User: The target is the plasmid stabilization system protein from Cytophagales.

Target sequence: MNLIWEPDAKEDVRLIYAQLYDHSPALADDWSDELEKKVTTLLNFPEMGRLVPELQIRFIREVFVRRFRLVYQYQDNVVRVLAIRPMGRPLGKI

Starting antibody Fv, numbered sequentially along each chain: VH: QVQLVQSGAEVKKPGASVKVSCKASGYTFTDRYMHWVRQAPGQGLEWIGYINAGNGETYYNQKFKNRVTMTRDTSTSTAYMELSRLRSEDTAVYYCARDMGPVSSRPSGFDIWGQGTTLTVSS VL: DIQMTQSPSSLSASVGDRVTITCKASQSVSFFGKLYLNWYQQKPGKAPKLLIYAASKLQSGVPSRFSGSGSGTDFTLTISPVQAEDFATYYCQQSLKLPHTFGAGTKLELK

Computed backbone of the complex, before any changes:
Amino acid sequence: MNLIWEPDAKEDVRLIYAQLYDHSPALADDWSDELEKKVTTLLNFPEMGRLVPELQIRFIREVFVRRFRLVYQYQDNVVRVLAIRPMGRPLGKI
Amino acid sequence: QVQLVQSGAEVKKPGASVKVSCKASGYTFTDRYMHWVRQAPGQGLEWIGYINAGNGETYYNQKFKNRVTMTRDTSTSTAYMELSRLRSEDTAVYYCARDMGPVSSRPSGFDIWGQGTTLTVSS
Amino acid sequence: DIQMTQSPSSLSASVGDRVTITCKASQSVSFFGKLYLNWYQQKPGKAPKLLIYAASKLQSGVPSRFSGSGSGTDFTLTISPVQAEDFATYYCQQSLKLPHTFGAGTKLELK
Repeated sequence: MNLIWEPDAKEDVRLIYAQLYDHSPALADDWSDELEKKVTTLLNFPEMGRLVPELQIRFIREVFVRRFRLVYQYQDNVVRVLAIRPMGRPLGKI
Repeated sequence: QVQLVQSGAEVKKPGASVKVSCKASGYTFTDRYMHWVRQAPGQGLEWIGYINAGNGETYYNQKFKNRVTMTRDTSTSTAYMELSRLRSEDTAVYYCARDMGPVSSRPSGFDIWGQGTTLTVSS
Repeated sequence: DIQMTQSPSSLSASVGDRVTITCKASQSVSFFGKLYLNWYQQKPGKAPKLLIYAASKLQSGVPSRFSGSGSGTDFTLTISPVQAEDFATYYCQQSLKLPHTFGAGTKLELK
């Protein structure tokens, strides 16, 4: 099982971590730990995510890390992280 | 030889339920999605939903969401579709159809179809 | 839901003719450079048969007189030359978004 982070998704992680760190370094570290655990689980169970309601595309799914949506593509034995987005806001462009 | 063989014709009254079977052979049943499609007399094709034969995950067209249940039995390589609260408008031929690619591949067409199961719903 | 509009609803042709059937999607059926548009042939009393997938790729065992083309929302199926066994109904189908949807069909009739 291969994991690929899209450049935009890497930037999302950086920005979210920095935002959380400005509020609380412990909060940022806890979130980062949960993200790592979720991705590890996802690589073992790539179909665990639900369909993204805004898209309804069979190979685009999401899992949640705290109050953030981790949007990923699963096909051809590759998990590709496309974006990380806050819950409760429009999804925007993927 | 890859083949989908469906159960025989059904005649039902409004309000009843029907369960159609689709037995797969000639390929690894658990590697593919199975789709269900219906066709009313003289009409086009209508997609009902799918099941992942490997893990049992389903997705139903919202038109049927409260009335359809798709299941499978991996030991017999058989998919099932149950439609409840039948109406005369449910009179149609019901097909099972195999997704062309493995569950982890790109979605594509339906490459193998069952022969169809005729359902007649009448008073 | 993505609506698929086929035209014409029916047409007549002779063996040897070139025919073109069109299919319009109400939304794009392209995603990251791939097209999720399929074509099926159905003869009376028979199940549909897959002809074309990914808009233009010929299914194994389908004669090369069938071809598909298009982009985004506008697609065509071309049969050239038409043979006696090609008189049937043809359906387009999008496989990108759920629910998957079919066009209403195009009946190709002899003469």

Model: All structures and binding effects here are computed predictions, not laboratory measurements.

User: Tell me whether heavy Y33F with heavy D99L leaves binding better or worse than the start.

Model: Far worse, by prediction. Heavy Tyr33 originally lies against target Arg58, while heavy Asp99 forms a salt bridge with it. The mutant cannot be placed reliably. Losing the charge pair is a plausible cause, though the changes are not separated.

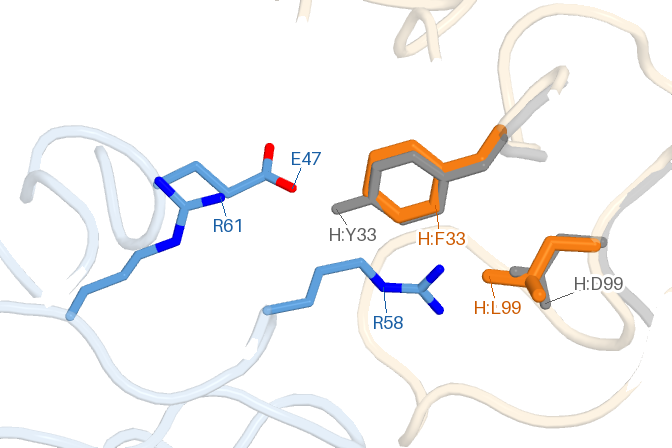
Heavy Y33F and D99L are overlaid on the earlier pose near target Glu47, Arg58 and Arg61, with old side chains gray, new ones orange and target residues blue. In every panel, a dashed line is a polar contact in that particular model; the text counts only contacts that most of the models share.

User: Would swapping the incumbent for the heavy S104Y mutant improve our hit?

Model: Yes, a predicted improvement, and it becomes the incumbent. Heavy Tyr104 keeps serine's backbone hydrogen bond to target Asp76 and adds packing against target Glu47 and Tyr74. The ring apparently covers surface that serine cannot reach.

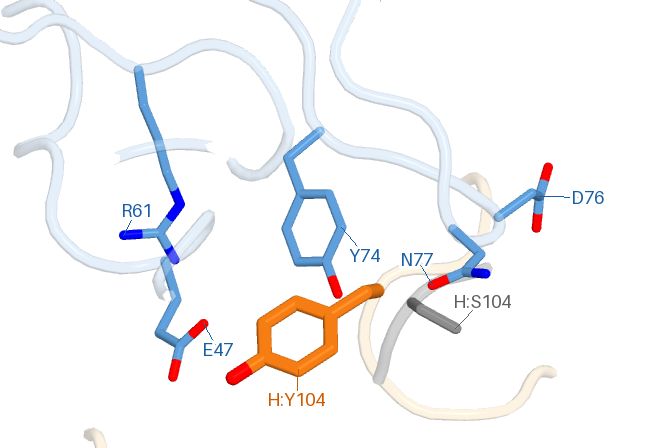
Heavy S104Y is shown with target Glu47, Tyr74 and Asp76.

User: Is heavy R106I with light L98N expected to keep, gain or lose binding?

Model: It is likely to lose a great deal. Heavy Arg106 touches and hydrogen-bonds to target Gln75, and light Leu98 pairs backbones with target Gln56. The mutant has no dependable pose, so the cause stays unresolved.

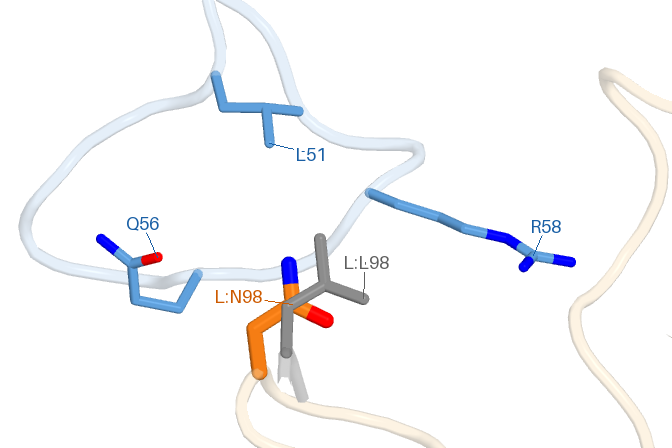
Light L98N is shown with target Leu51, Gln56 and Arg58.

User: Would light K97L be preferred over the incumbent?

Model: No, the incumbent is predicted to bind better. Light Lys97 only skims the target loop from Glu54 to Ile57. Leucine settles against target Ile57, and light Leu98 gains packing with target Gln56, so the contacts do not explain the loss.

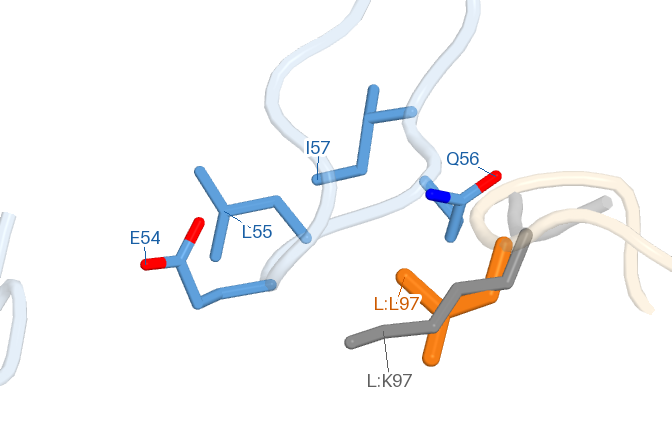
Light K97L is shown beside target Glu54 through Ile57.

User: Does light K97S improve affinity?

Model: No, predicted affinity drops. Serine still brushes target Leu55, Gln56 and Ile57, but no longer Glu54. Both replacements remove a positive charge near that glutamate, which may be what they cost.

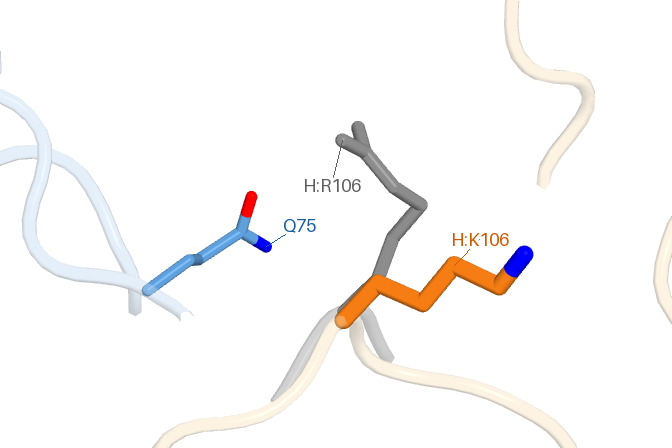
Heavy R106K is shown with target Gln75.

User: Taking heavy Y33F with heavy R106K, is binding better or worse than the incumbent's?

Model: Worse, as modelled. Heavy Phe33 still rests on target Arg58, but heavy Lys106 only grazes target Gln75, losing arginine's hydrogen bond and packing. That may outweigh a new hydrogen bond from heavy Tyr104 to target Glu47 and packing of light Lys97 on target Ile57, although neither change is isolated. Like light K97S, this pair is not carried forward.

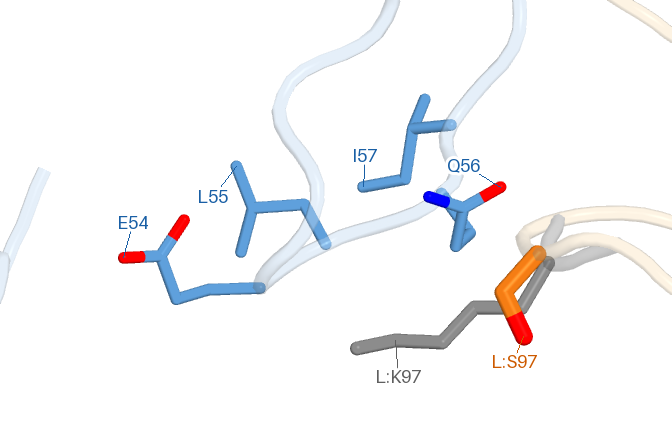
Light K97S is shown beside target Glu54 through Ile57.

User: Would switching to light L96M improve our hit?

Model: No, it is a large predicted setback. Light Leu96 sits against target Ile57, and the methionine mutant yields no trustworthy pose. This hydrophobic contact may need leucine's branched shape.

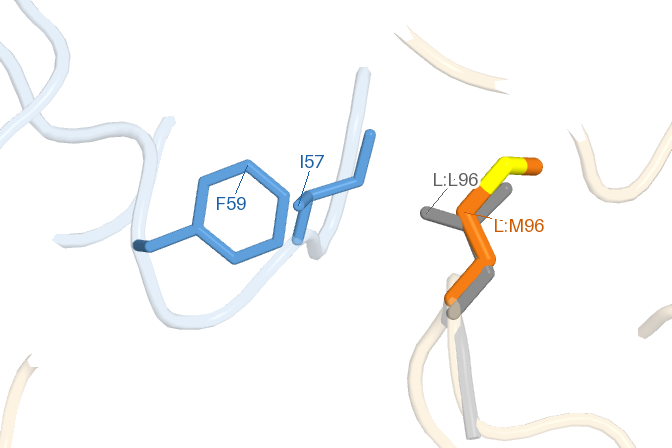
Light L96M is shown with target Ile57 and Phe59.

User: Should heavy D99E keep, gain or lose binding?

Model: It is expected to gain greatly, and joins heavy Tyr104 in the incumbent. Both acids form a salt bridge with target Arg58, but glutamate's extra methylene may allow better geometry. Light Lys97 also gains packing with target Ile57, and light Leu98 with target Leu51.

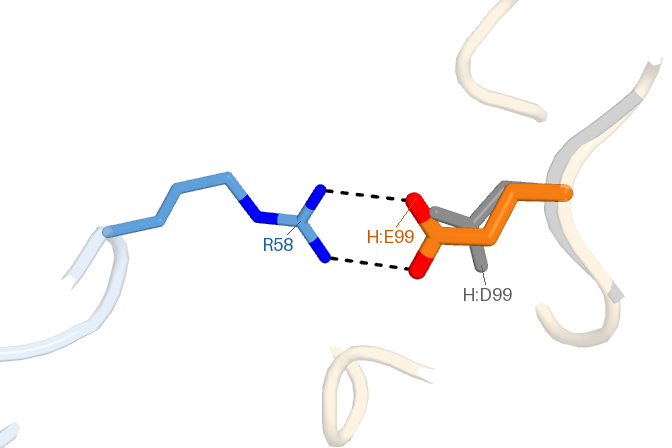
Heavy D99E is shown with target Arg58.

User: Would heavy Y104S with heavy S105G be preferred for engaging the target?

Model: No, the incumbent's predicted binding is far better. Heavy Ser104 keeps the backbone bond to target Asp76 but gives up packing on target Glu47 and Tyr74. Heavy position 105 makes only glancing contact either way. The missing ring probably matters, and glycine may also loosen the loop.

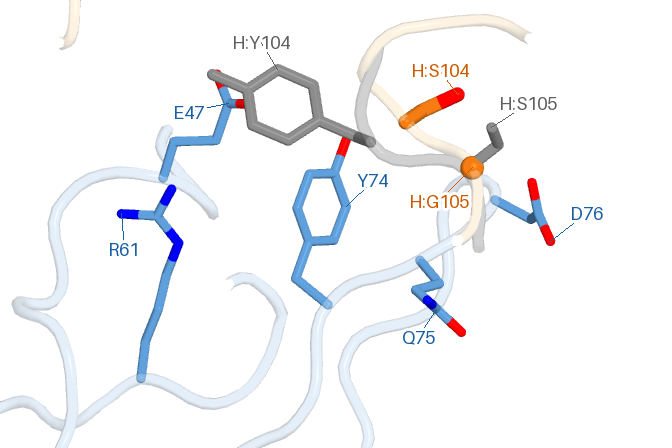
Heavy Y104S and S105G are shown with target Glu47, Tyr74, Gln75 and Asp76.

User: Does heavy Y33V with heavy R106K improve affinity?

Model: No, computed affinity drops. Heavy Val33 scarcely reaches target Arg58, where tyrosine lies snugly. Heavy position 106 is marginal before and after, and light Lys97 loses a hydrogen bond to the backbone of target Leu55. Removing the ring may hurt, but either change could contribute.

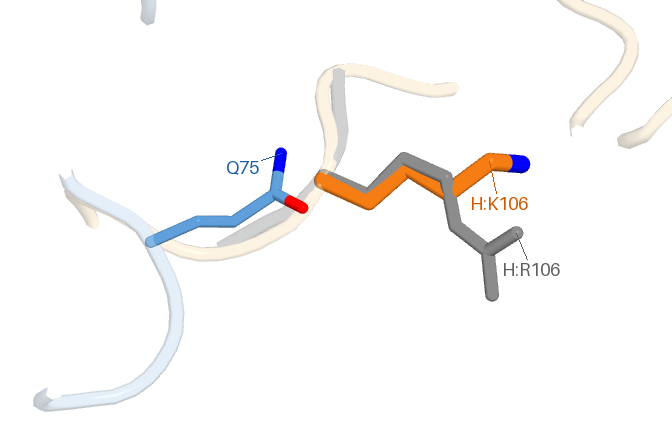
Heavy R106K is shown beside target Gln75.

User: Tell me whether light F31L with light H100Y leaves binding better or worse.

Model: Better, by prediction, and both carry forward. Light Leu31 keeps phenylalanine's contacts with target Ile57 and Phe59 but not Ile60, while light position 100 only brushes target Arg58 either way. Light Phe32 gains target Gln73. Light Lys97 and Leu98 now lean on target Gln56, giving up the bond to target Leu55 and packing on target Ile57 and Leu51. The light loops may seat better, though neither change can be credited alone.

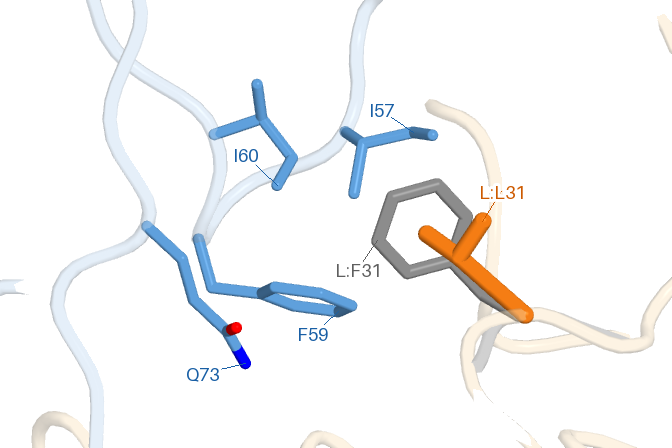
Light F31L is shown with target Ile57, Phe59, Ile60 and Gln73.

User: Would replacing the incumbent with heavy Y104W be an improvement?

Model: No, a large setback is predicted. Tryptophan retains the packing on target Tyr74 and backbone bond to target Asp76, but loses target Glu47. With serine also inferior, the site seems to suit tyrosine's particular shape or hydroxyl.

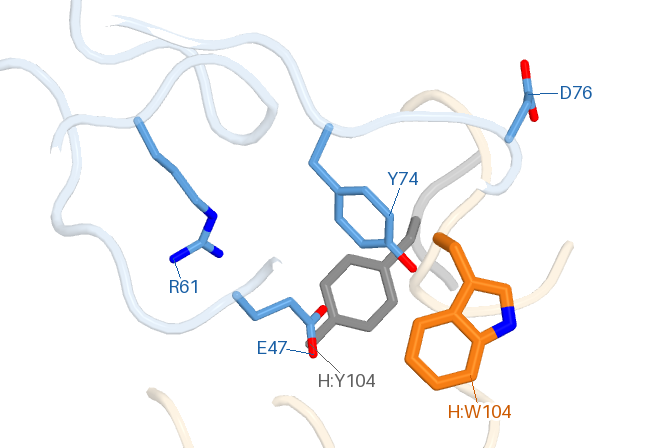
Heavy Y104W is shown with target Glu47, Tyr74 and Asp76.

User: Is heavy S105V expected to keep, gain or lose binding?

Model: It is likely to lose binding. Both residues merely skim target Arg58, Gln75 and Asp76, so the contacts offer no explanation.

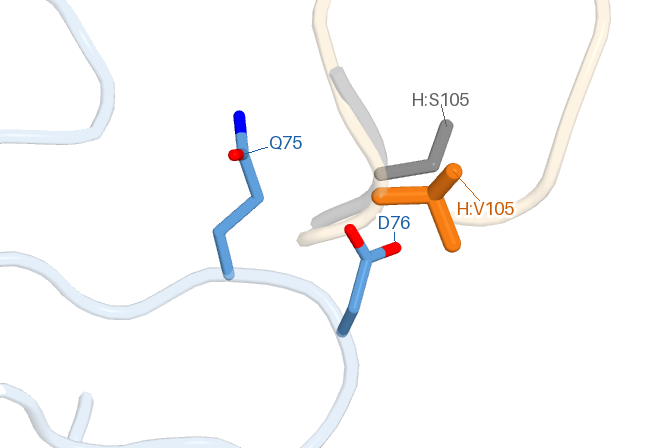
Heavy S105V is shown with target Gln75 and Asp76.

User: Would heavy Y50W with light Y36V be preferred over the incumbent?

Model: No, the incumbent is modelled to bind far better. Heavy Trp50 preserves packing on target Arg58, but light Val36 loses tyrosine's hold on target Phe59. Target Glu47 gains a hydrogen bond from heavy Asn55 and loses packing from heavy Tyr104. Uncovering target Phe59 is a plausible cost, though not isolated.

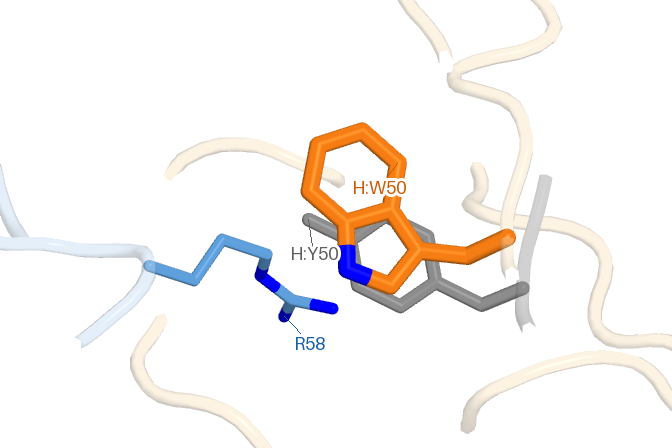
Heavy Y50W is shown with target Arg58.

User: Could you tell me whether heavy P107M improves affinity?

Model: Predicted affinity drops. Heavy Pro107 nestles against target Arg58 and Phe59, whereas methionine finds no lasting contact. Heavy Arg106 gains a salt bridge, backbone hydrogen bond and packing with target Asp76, apparently too little to replace the rigid proline.

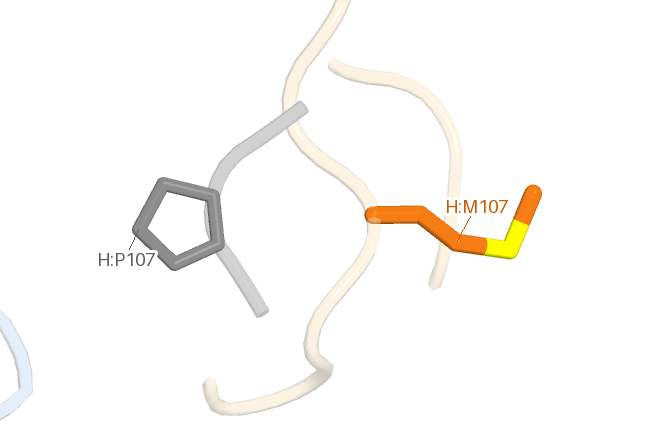
Heavy P107M is shown with the old binder overlaid on the new pose and no target residue near enough to draw.

User: Does heavy E57N leave binding better or worse?

Model: Worse, as computed. Heavy Glu57 just reaches target Arg61, while asparagine makes no consistent contact, so a charge attraction may be lost. Target Glu47 again trades packing from heavy Tyr104 for a hydrogen bond from heavy Asn55.

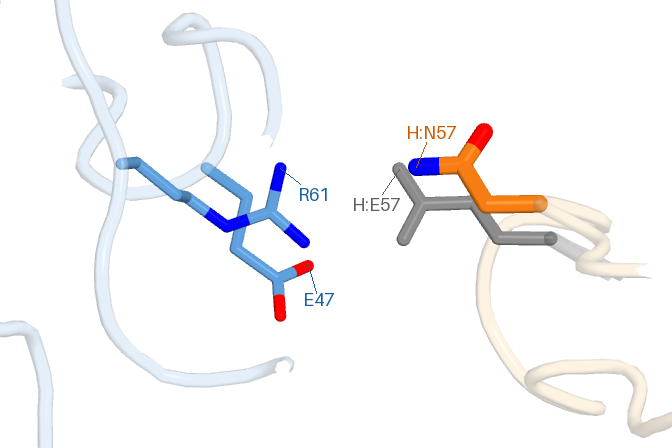
Heavy E57N is shown with target Glu47 and Arg61.

User: Would swapping to heavy E99D improve our hit?

Model: No, it is a predicted setback. The salt bridge with target Arg58 survives, but the result again suggests that the longer acid meets it more comfortably.

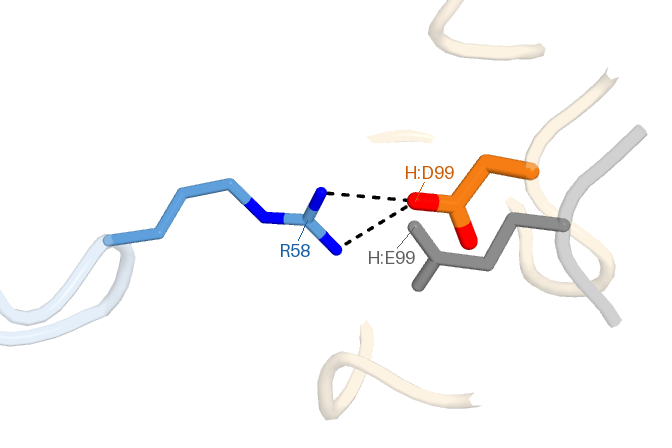
Heavy E99D is shown with target Arg58.

User: Which design ranks best overall?

Model: The one carrying heavy S104Y and D99E with light F31L and H100Y, predicted to bind far better than the start.

Its sequence: VH: QVQLVQSGAEVKKPGASVKVSCKASGYTFTDRYMHWVRQAPGQGLEWIGYINAGNGETYYNQKFKNRVTMTRDTSTSTAYMELSRLRSEDTAVYYCAREMGPVYSRPSGFDIWGQGTTLTVSS VL: DIQMTQSPSSLSASVGDRVTITCKASQSVSLFGKLYLNWYQQKPGKAPKLLIYAASKLQSGVPSRFSGSGSGTDFTLTISPVQAEDFATYYCQQSLKLPYTFGAGTKLELK

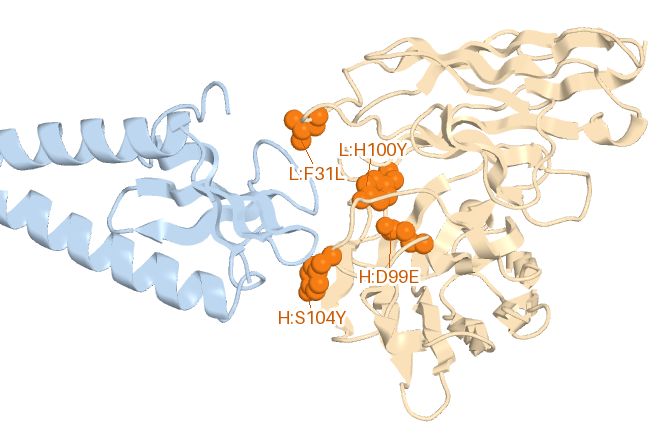
The final complex shows the target in pale blue and the binder in pale orange, with side chains that differ from the start as orange spheres.

User: What does this target want from a binder?

Model: The predictions favor surrounding target Arg58 with an acid at heavy 99, preferably glutamate, and the rings of heavy Tyr33, Tyr50 and Pro107. Target Ile57 and Phe59 take hydrophobic cover from light Leu31 and Leu96, with light Tyr36 and heavy Pro107 also against Phe59. Heavy Tyr59 and the light Leu98 backbone hydrogen-bond to target Gln56, light Phe32 covers target Gln73 and Leu82, and heavy Tyr104 spans target Glu47 and Tyr74 while pairing backbones with Asp76.

They also favor keeping heavy Glu57, heavy Ser105 and light Lys97 despite their modest contacts, and, on weaker evidence from paired changes, heavy Arg106. They disfavor serine or tryptophan at heavy 104, methionine at light 96 or heavy 107, and mutants that strip the acid or tyrosine rings from around target Arg58 and Phe59.